# RecX minibinder: interface notes by position

The binder covered a helical face of RecX from an Actinomycetes bacterium, a patch with a greasy middle, a rim of charged and polar side chains, and a glycine-rich turn at one end. RecX proteins are best known as regulators of the recombinase RecA. The chain shown may be one domain of the full protein.

Target sequence: MDDELAESALATITPEDELVRARALVDRKLISLRCDDREQSARRLVAYLRRRGYGGSIAFTVVSEALDLHDVQMDG

Starting binder, a 71-residue helical minibinder: MSEEEYEEAIAAVAYSLYKKEKGRKPSLIEFLFAFAKVAMHLSRKEILKLYKGVSEEDKKEAKKLFNKFMQ

Co-folded model of the target and the binder:
């Protein structure tokens, strides 16, 4: 019983929370990034997440999401 | 299959699907978005099934683009 309640508290440290944290990191980094080149921004943001220990798949997903919010270039 | 090998499969599928849809190679940014779209919307089973049909040329080109993010 207590293990399941502790698991509920520990649910804040799940794969979904990893994505939330990665998004927060990218959003903060994007604000401080003074780069007009979208390709360089994408490479830097992906590298940033990888240095923080995130896998490539997560890094690509989070970075594309962040860049998409700043541009209307891509709709599926 | 290692995580890296799976990510390369995503890359190859994304590249191939982009070319089929647009009729041209993706730029680095277009590849990033295509990769993310595949990763978010297709299951592992679907990705691996599509990967079997990707040409060797597309696999090579996708890996080049993928590796630019790994530098």
């Amino acid at each position: 019983m207590d293990d399941e309640l502790a698991e509920s508290a520990l649910a804040t440290i799940t794969p979904e929370d990893e994505l939330v944290r990665a998004r927060a990191l990218v959003d903060r980094k994007l604000i401080s990034l003074r780069c007009d080149d979208r390709e360089q921004s994408a490479r830097r943001l992906v590298a940033y997440l990888r240095r923080r220990g995130y896998g490539g798949s997560i890094a690509f997903t989070v970075v594309s999401e962040a860049l998409d919010l700043h541009d209307v270039q891509m709709d599926g | 299959m290692s995580e890296e090998e799976y990510e390369e499969a995503i890359a190859a599928v994304a590249y191939s699907l982009y070319k089929k849809e647009k009729g041209r190679k993706p730029s680095l940014i277009e590849f990033l978005f295509a990769f993310a779209k595949v990763a978010m919307h297709l299951s592992r089973k679907e990705i691996l099934k599509l990967y079997k049909g990707v040409s060797e040329e597309d696999k090579k080109e996708a890996k080049k683009l993928f590796n630019k993010f790994m530098q």

On the target, F60 stood at the center of the patch, with A42, V46 and V63 around it. R38, E39, R43, R50, S64 and D68 supplied the polar surroundings, and G55, G56 and S57 formed the turn. In the starting binder, L32 and F35 on helix 2 and F66, F69 and M70 on helix 4 all touched target F60. Binder E7, on helix 1, hydrogen-bonded to the backbone of target G56 and S57. Binder L28 and I29 lay along R38, E39 and R43, while F33 faced S64 and D68.

Every structure and every binding outcome below was calculated, and none was measured in a laboratory. Each variant was built on the current lead, meaning the best design so far, and replaced it only if it was predicted to be better.

## 1. F33H

Position 33 is on helix 2, at the polar edge of the patch. The F33H mutation was computed to be favorable, and the variant became the current lead. F33 had rested against target S64 and D68, one polar and one acidic residue. H33 stayed against S64 and was modelled hydrogen-bonding to both. A likely reason is that histidine can offer these neighbors polar interactions that phenylalanine cannot.

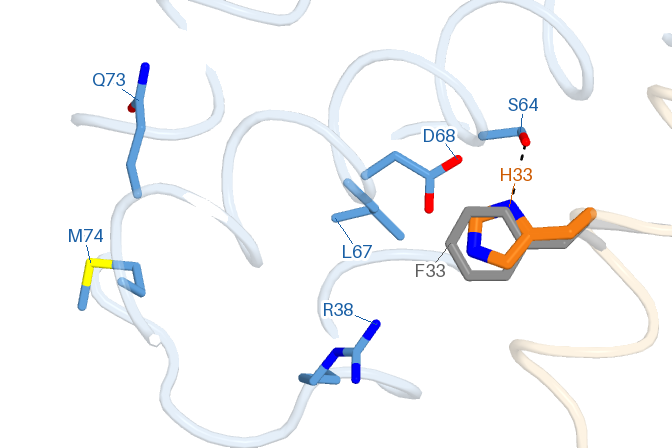
Close-up of F33H, with the old side chain in gray, the new one in orange and target residues including S64 and D68 in blue. Dashes in these pictures mark polar contacts in a single prediction; the text counts only contacts that most of the models share.

## 2. L32F + A36L

Both mutations are on helix 2 and both enlarge a nonpolar side chain. Together they were predicted to diminish binding severely, so the F33H design remained the current lead. L32 had touched target F60, V63 and S64, and A36 had touched T61. The variant was given no dependable placement on the target, so its new contacts cannot be read. Added bulk may have been hard to fit here, but the pair does not show which mutation did the harm.

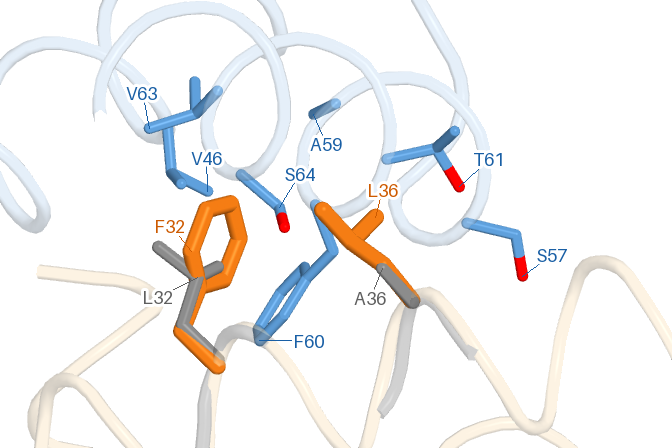
Close-up of L32F + A36L laid onto the earlier design's pose, with target residues including F60, T61, V63 and S64.

## 3. E7D

This mutation on helix 1 keeps the acid but shortens the side chain. The variant was predicted to bind about as well as the current lead, which was kept. E7 had hydrogen-bonded to the backbone of target G56 and S57. D7 kept the backbone bond to G56 and made a hydrogen bond to S57 as well. The preserved negative charge and hydrogen bonding probably explain the near-equal result.

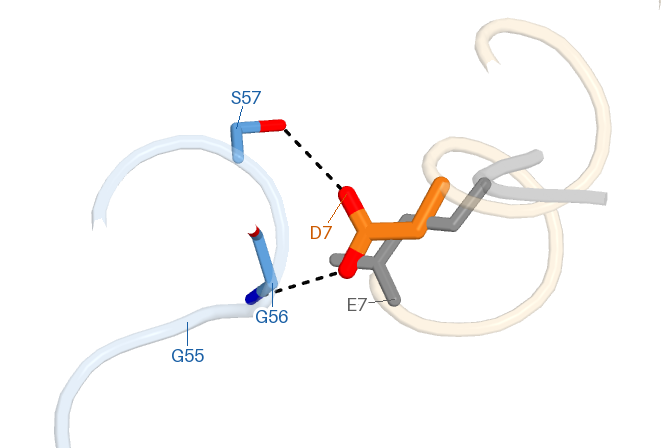
Close-up of E7D beside target residues G55, G56 and S57.

## 4. E7A + F69R

One mutation removes the acid on helix 1, and the other puts a positive charge in place of an aromatic ring on helix 4. The pair was predicted to destabilize the complex strongly, and the current lead stood. E7 had bonded to the turn at G56 and S57, while F69 had covered target A42, R43, V46 and F60. No trustworthy arrangement of the variant at the site emerged. Arginine would bring charge to a largely nonpolar area that also contains target R43, a plausible problem, though the loss of E7 may matter equally.

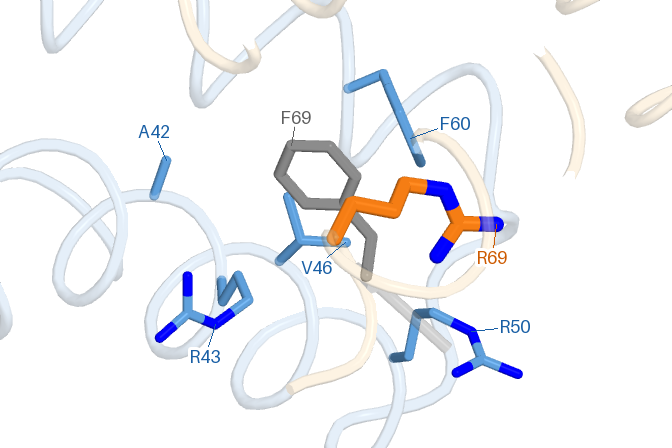
Close-up of F69R laid onto the earlier design's pose, with target residues A42, R43, V46, R50 and F60.

## 5. L42Y

Position 42 is in a loop of the binder. The mutation left predicted binding essentially unchanged, and the current lead was retained. Neither L42 nor Y42 held a steady contact with the target. A position this remote from the partner would be expected to have little direct influence on the interface.

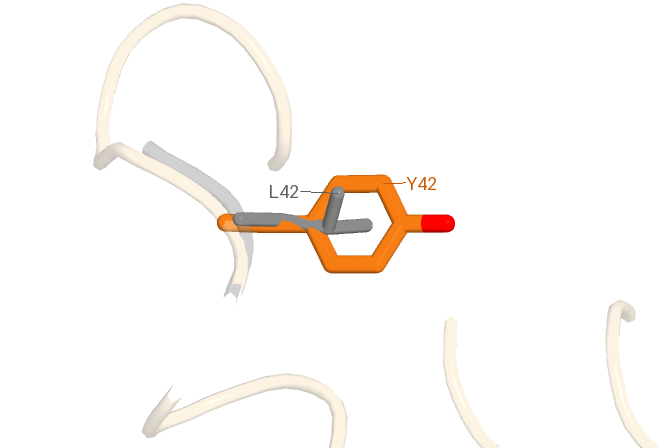
Close-up of L42Y, where no target residue is close enough to be drawn.

## 6. I29L + L32F

Both positions are on helix 2. This variant was a poorer predicted binder than the current lead and was not carried forward. L29 kept the contacts of I29 with target R38 and E39. F32 still touched F60, V63 and S64, and added A42 and V46, while binder L28 lost its contact with R43. More contacts at position 32 therefore did not bring a better prediction. The larger ring may have been accommodated at a cost, but the two mutations were not separated.

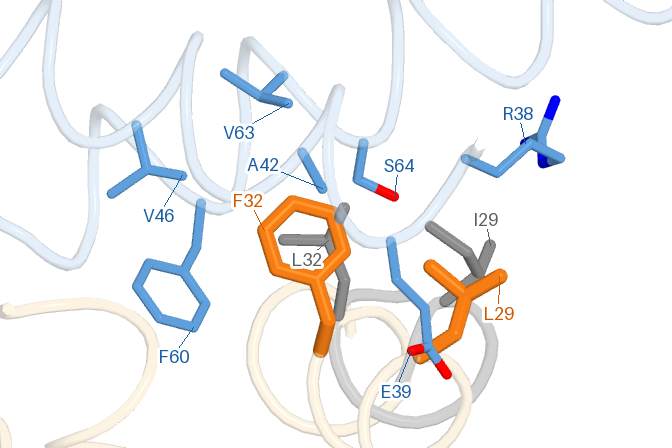
Close-up of I29L + L32F, with target residues including R38, E39, A42, V46, F60 and V63.

## 7. F69L

This mutation on helix 4 exchanges an aromatic side chain for a smaller aliphatic one. It was predicted to boost binding, and the variant became the current lead. F69 had spread over target A42, R43, V46 and F60, whereas L69 was modelled mainly against F60. Elsewhere, binder E7 gained contact with S57 and M70 with G56. Leucine remains nonpolar, which suits F60, but the contacts at position 69 alone do not explain the gain.

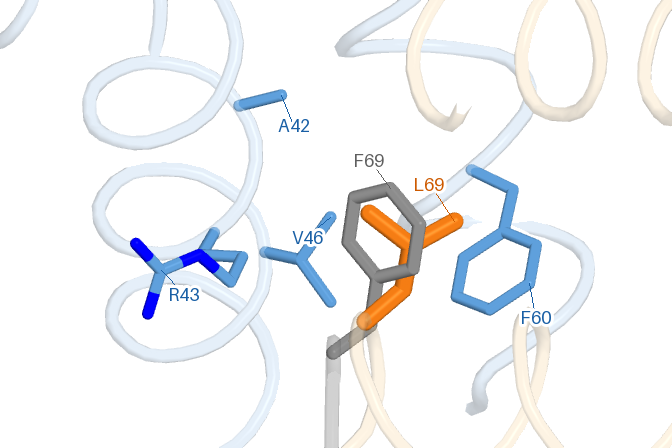
Close-up of F69L, with target residues A42, R43, V46 and F60.

## 8. L32F + H33N

These neighboring mutations on helix 2 were together computed to be highly unfavorable, leaving the F69L design as the current lead. Before the change, L32 lay against target F60, V63 and S64, and H33 hydrogen-bonded to S64 while also touching D68. The model offered no reliable pose for the variant, so neither new side chain can be assigned contacts. Asparagine is polar but lacks histidine's ring, a possible handicap that cannot be told apart from the effect of F32.

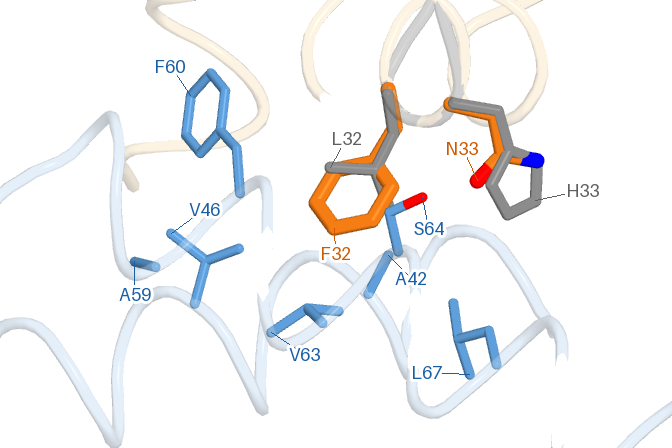
Close-up of L32F + H33N laid onto the earlier design's pose, with target residues including F60, V63 and S64.

## 9. M40K

Position 40 is on helix 2, near target T61. Replacing methionine with lysine made no appreciable difference to predicted binding, and the current lead stayed in place. Both M40 and K40 touched T61. Lysine has a long, partly nonpolar chain, which may let it stand in for methionine beside this small polar residue.

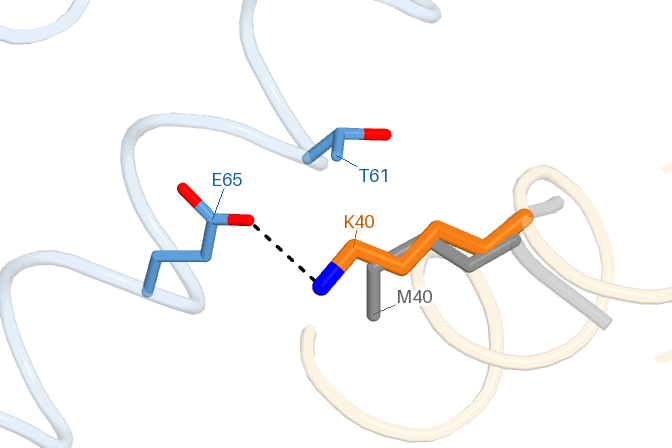
Close-up of M40K, with target residues T61 and E65.

## 10. I29Y + F31L

Both mutations are on helix 2. The variant was predicted to diminish binding, so it was set aside. I29 had rested against target R38 and E39. Y29 kept R38, exchanged E39 for L67, and gained a hydrogen bond to D71. F31 had made only marginal contact with F60, and L31 held no steady contact at all. The new hydrogen bond evidently did not make up for whatever the pair cost, and the contacts do not show which mutation was responsible.

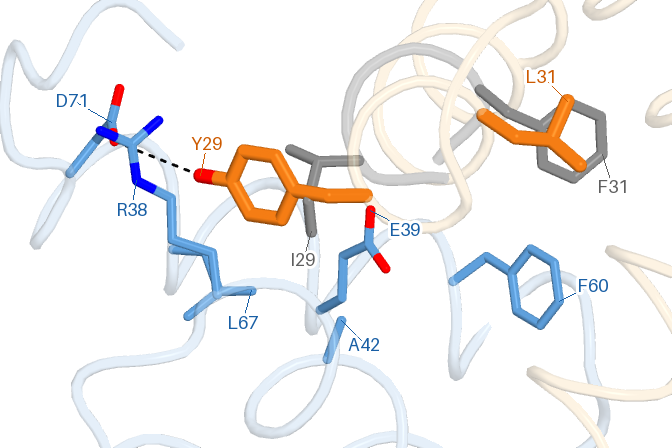
Close-up of I29Y + F31L, with target residues including R38, E39, F60, L67 and D71.

## 11. I29L + F31H

The same two helix 2 positions changed again, and the pair was computed to be unfavorable. The current lead was unaffected. L29 kept target R38 and E39 and reached M74, while H31 lost the slight contact F31 had made with F60. Contacts also weakened elsewhere: binder E7 no longer touched S57, and H33 no longer rested against S64 or D68. Those losses fit the poorer prediction, but cannot be traced to one mutation.

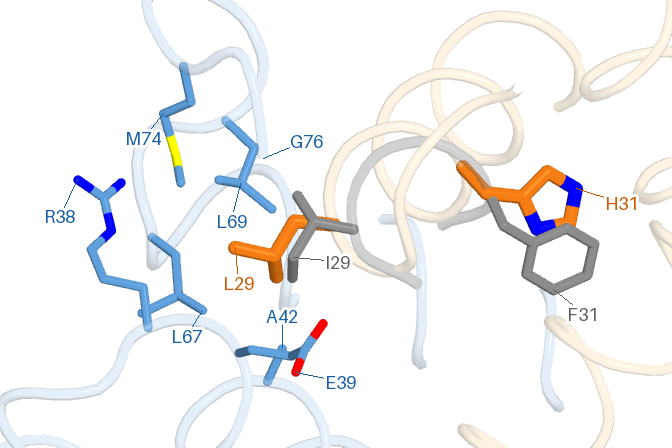
Close-up of I29L + F31H, with target residues including R38, E39, L67 and M74.

## 12. L32S + H33N

Here a small polar side chain replaced L32, next to asparagine at position 33. The variant was a far poorer predicted binder, and the current lead was kept. L32 had been in contact with target F60, V63 and S64, and H33 with S64 and D68. No dependable bound position was obtained for the variant. Serine offers little nonpolar surface to F60 and V63, which probably contributed, although H33N changed at the same time.

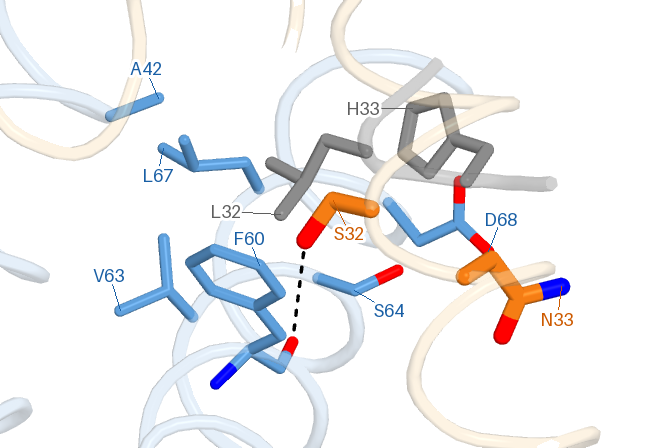
Close-up of L32S + H33N, with target residues including F60, V63, S64 and D68.

## 13. I29V + F66Y

One mutation trims an aliphatic side chain on helix 2, and the other adds a hydroxyl to an aromatic ring on helix 4. Together they were predicted to stabilize the complex, and the variant became the current lead. V29 kept the contacts with target R38 and E39, and Y66 stayed against F60. Binder H33 lost its contact with D68. Both changes conserved the general character of the side chain, but the contacts do not explain the improvement or divide the credit.

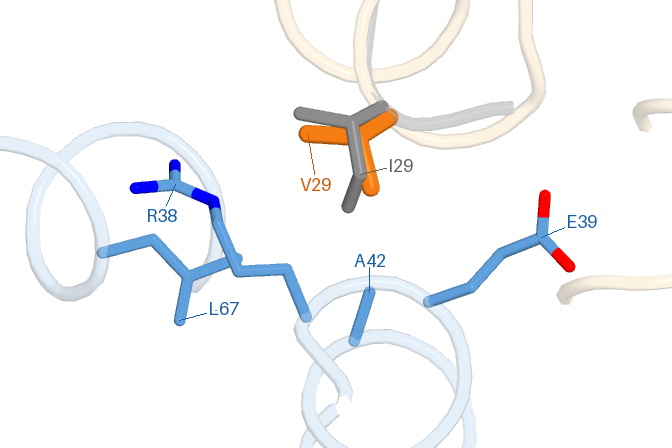
Close-up of I29V, with target residues R38, E39, A42 and L67.

## 14. Y18F + L32M

Y18F removes a hydroxyl on helix 1, and L32M swaps one nonpolar side chain for another on helix 2. The pair was predicted to weaken binding greatly and was not adopted. Neither Y18 nor F18 had a steady target contact. M32 kept target F60, V63 and S64 and added A42, while binder E7 lost contact with S57. The more flexible methionine may suit this spot less well than leucine, but this variant alone leaves the cause open.

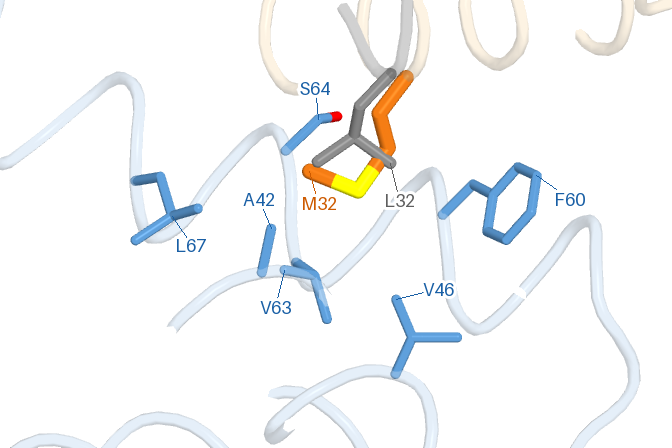
Close-up of L32M, with target residues including A42, F60, V63 and S64.

## 15. E7D

This mutation returned on the newer background. This time it was predicted to diminish binding, and the current lead was kept. E7 had hydrogen-bonded to the backbone of target G56 and S57 and touched both residues. D7 retained only a contact with S57. Aspartate is shorter, so it may reach the turn less dependably, which would fit both this result and the earlier near-tie, where its hydrogen bonds survived.

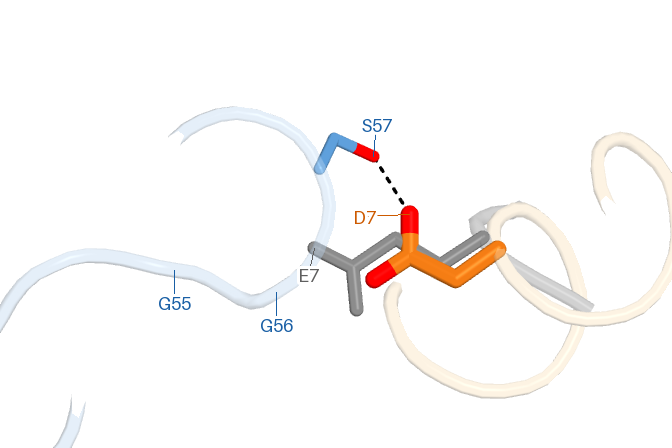
Close-up of E7D on the newer background, with target residues G55, G56 and S57.

## 16. V29L

Leucine at position 29 was computed to be neither favorable nor unfavorable to any clear degree, and the current lead remained. V29 and L29 both lay against target R38 and E39. Their similar nonpolar character probably accounts for the match, and it suggests that position 29 can take either side chain in this background.

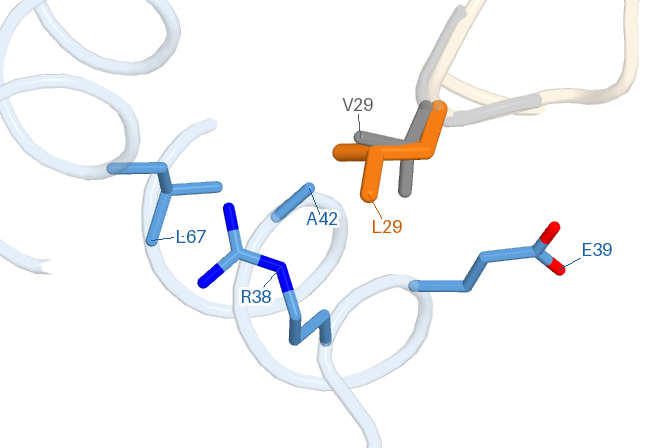
Close-up of V29L, with target residues R38, E39, A42 and L67.

## 17. M40K

On the newer background, lysine at position 40 again gave predicted binding on a par with the current lead, which was retained. M40 had touched target T61, whereas K40 held no steady contact. Losing that contact without a clear penalty suggests that it contributed little.

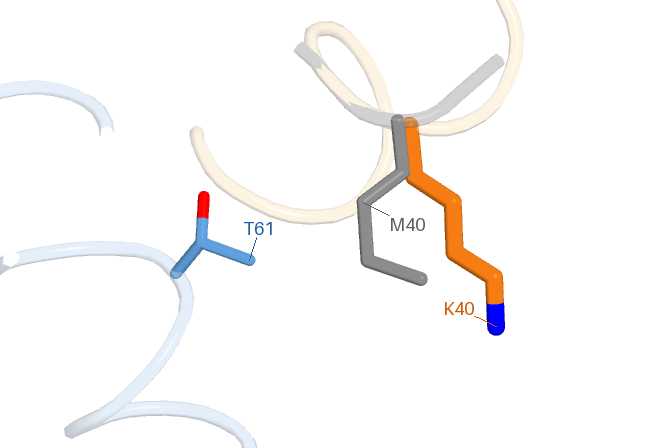
Close-up of M40K on the newer background, with target residue T61.

## 18. L32M

This variant tested L32M alone. It was predicted to destabilize the complex strongly, and the current lead was kept. M32 still touched target F60, V63 and S64 and gained A42, but E7 lost S57, H33 lost S64 and M40 lost T61. The mutation was therefore harmful in the model without Y18F. Methionine is nonpolar too, so polarity cannot be the reason; its different shape and flexibility may be.

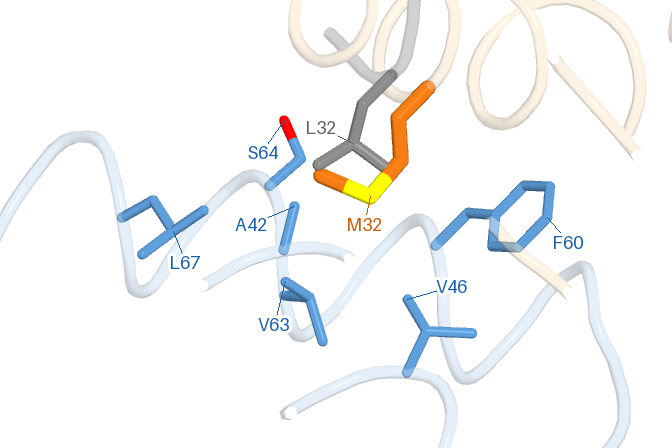
Close-up of L32M alone, with target residues including A42, F60, V63 and S64.

## Resulting design

The best design overall was the variant from trial 13, which carried F33H, F69L, I29V and F66Y. It was a far better predicted binder than the starting design.

Final binder sequence: MSEEEYEEAIAAVAYSLYKKEKGRKPSLVEFLHAFAKVAMHLSRKEILKLYKGVSEEDKKEAKKLYNKLMQ

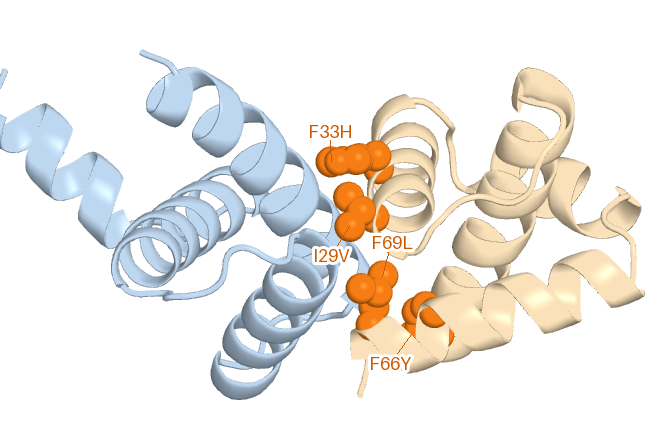
The whole final complex, with the target in pale blue, the binder in pale orange and the side chains that differ from the start as orange spheres.

## What this target wants from a binder

The predictions favored a nonpolar core facing target F60, with polar groups placed at its edges. Binder position 32 was the most demanding. Leucine was preferred, and methionine was strongly unfavorable even alone. Phenylalanine and serine appeared only in poor pairs, so their separate effects remain uncertain. Extra contacts at this position did not signal a better binder.

Position 69 favored leucine over phenylalanine. Arginine there is best avoided, although it was tried only alongside E7A. Position 66 suited an aromatic side chain against F60; tyrosine arrived in a favorable pair, so its own share is unknown.

At the edges, position 33 favored histidine over phenylalanine beside S64 and D68. Asparagine failed there only in company with changes at L32. Position 7 favored glutamate, which can hydrogen-bond to the backbone of G56 and S57. Aspartate ranged from equal to worse, and alanine was never tested alone.

Position 29 accepted valine or leucine next to R38 and E39, while tyrosine appeared only in a poorer pair. Position 40 tolerated methionine or lysine, and position 42 had little influence. L28, F35 and M70 also touched the target in the final model, but they were never changed, so their importance is untested.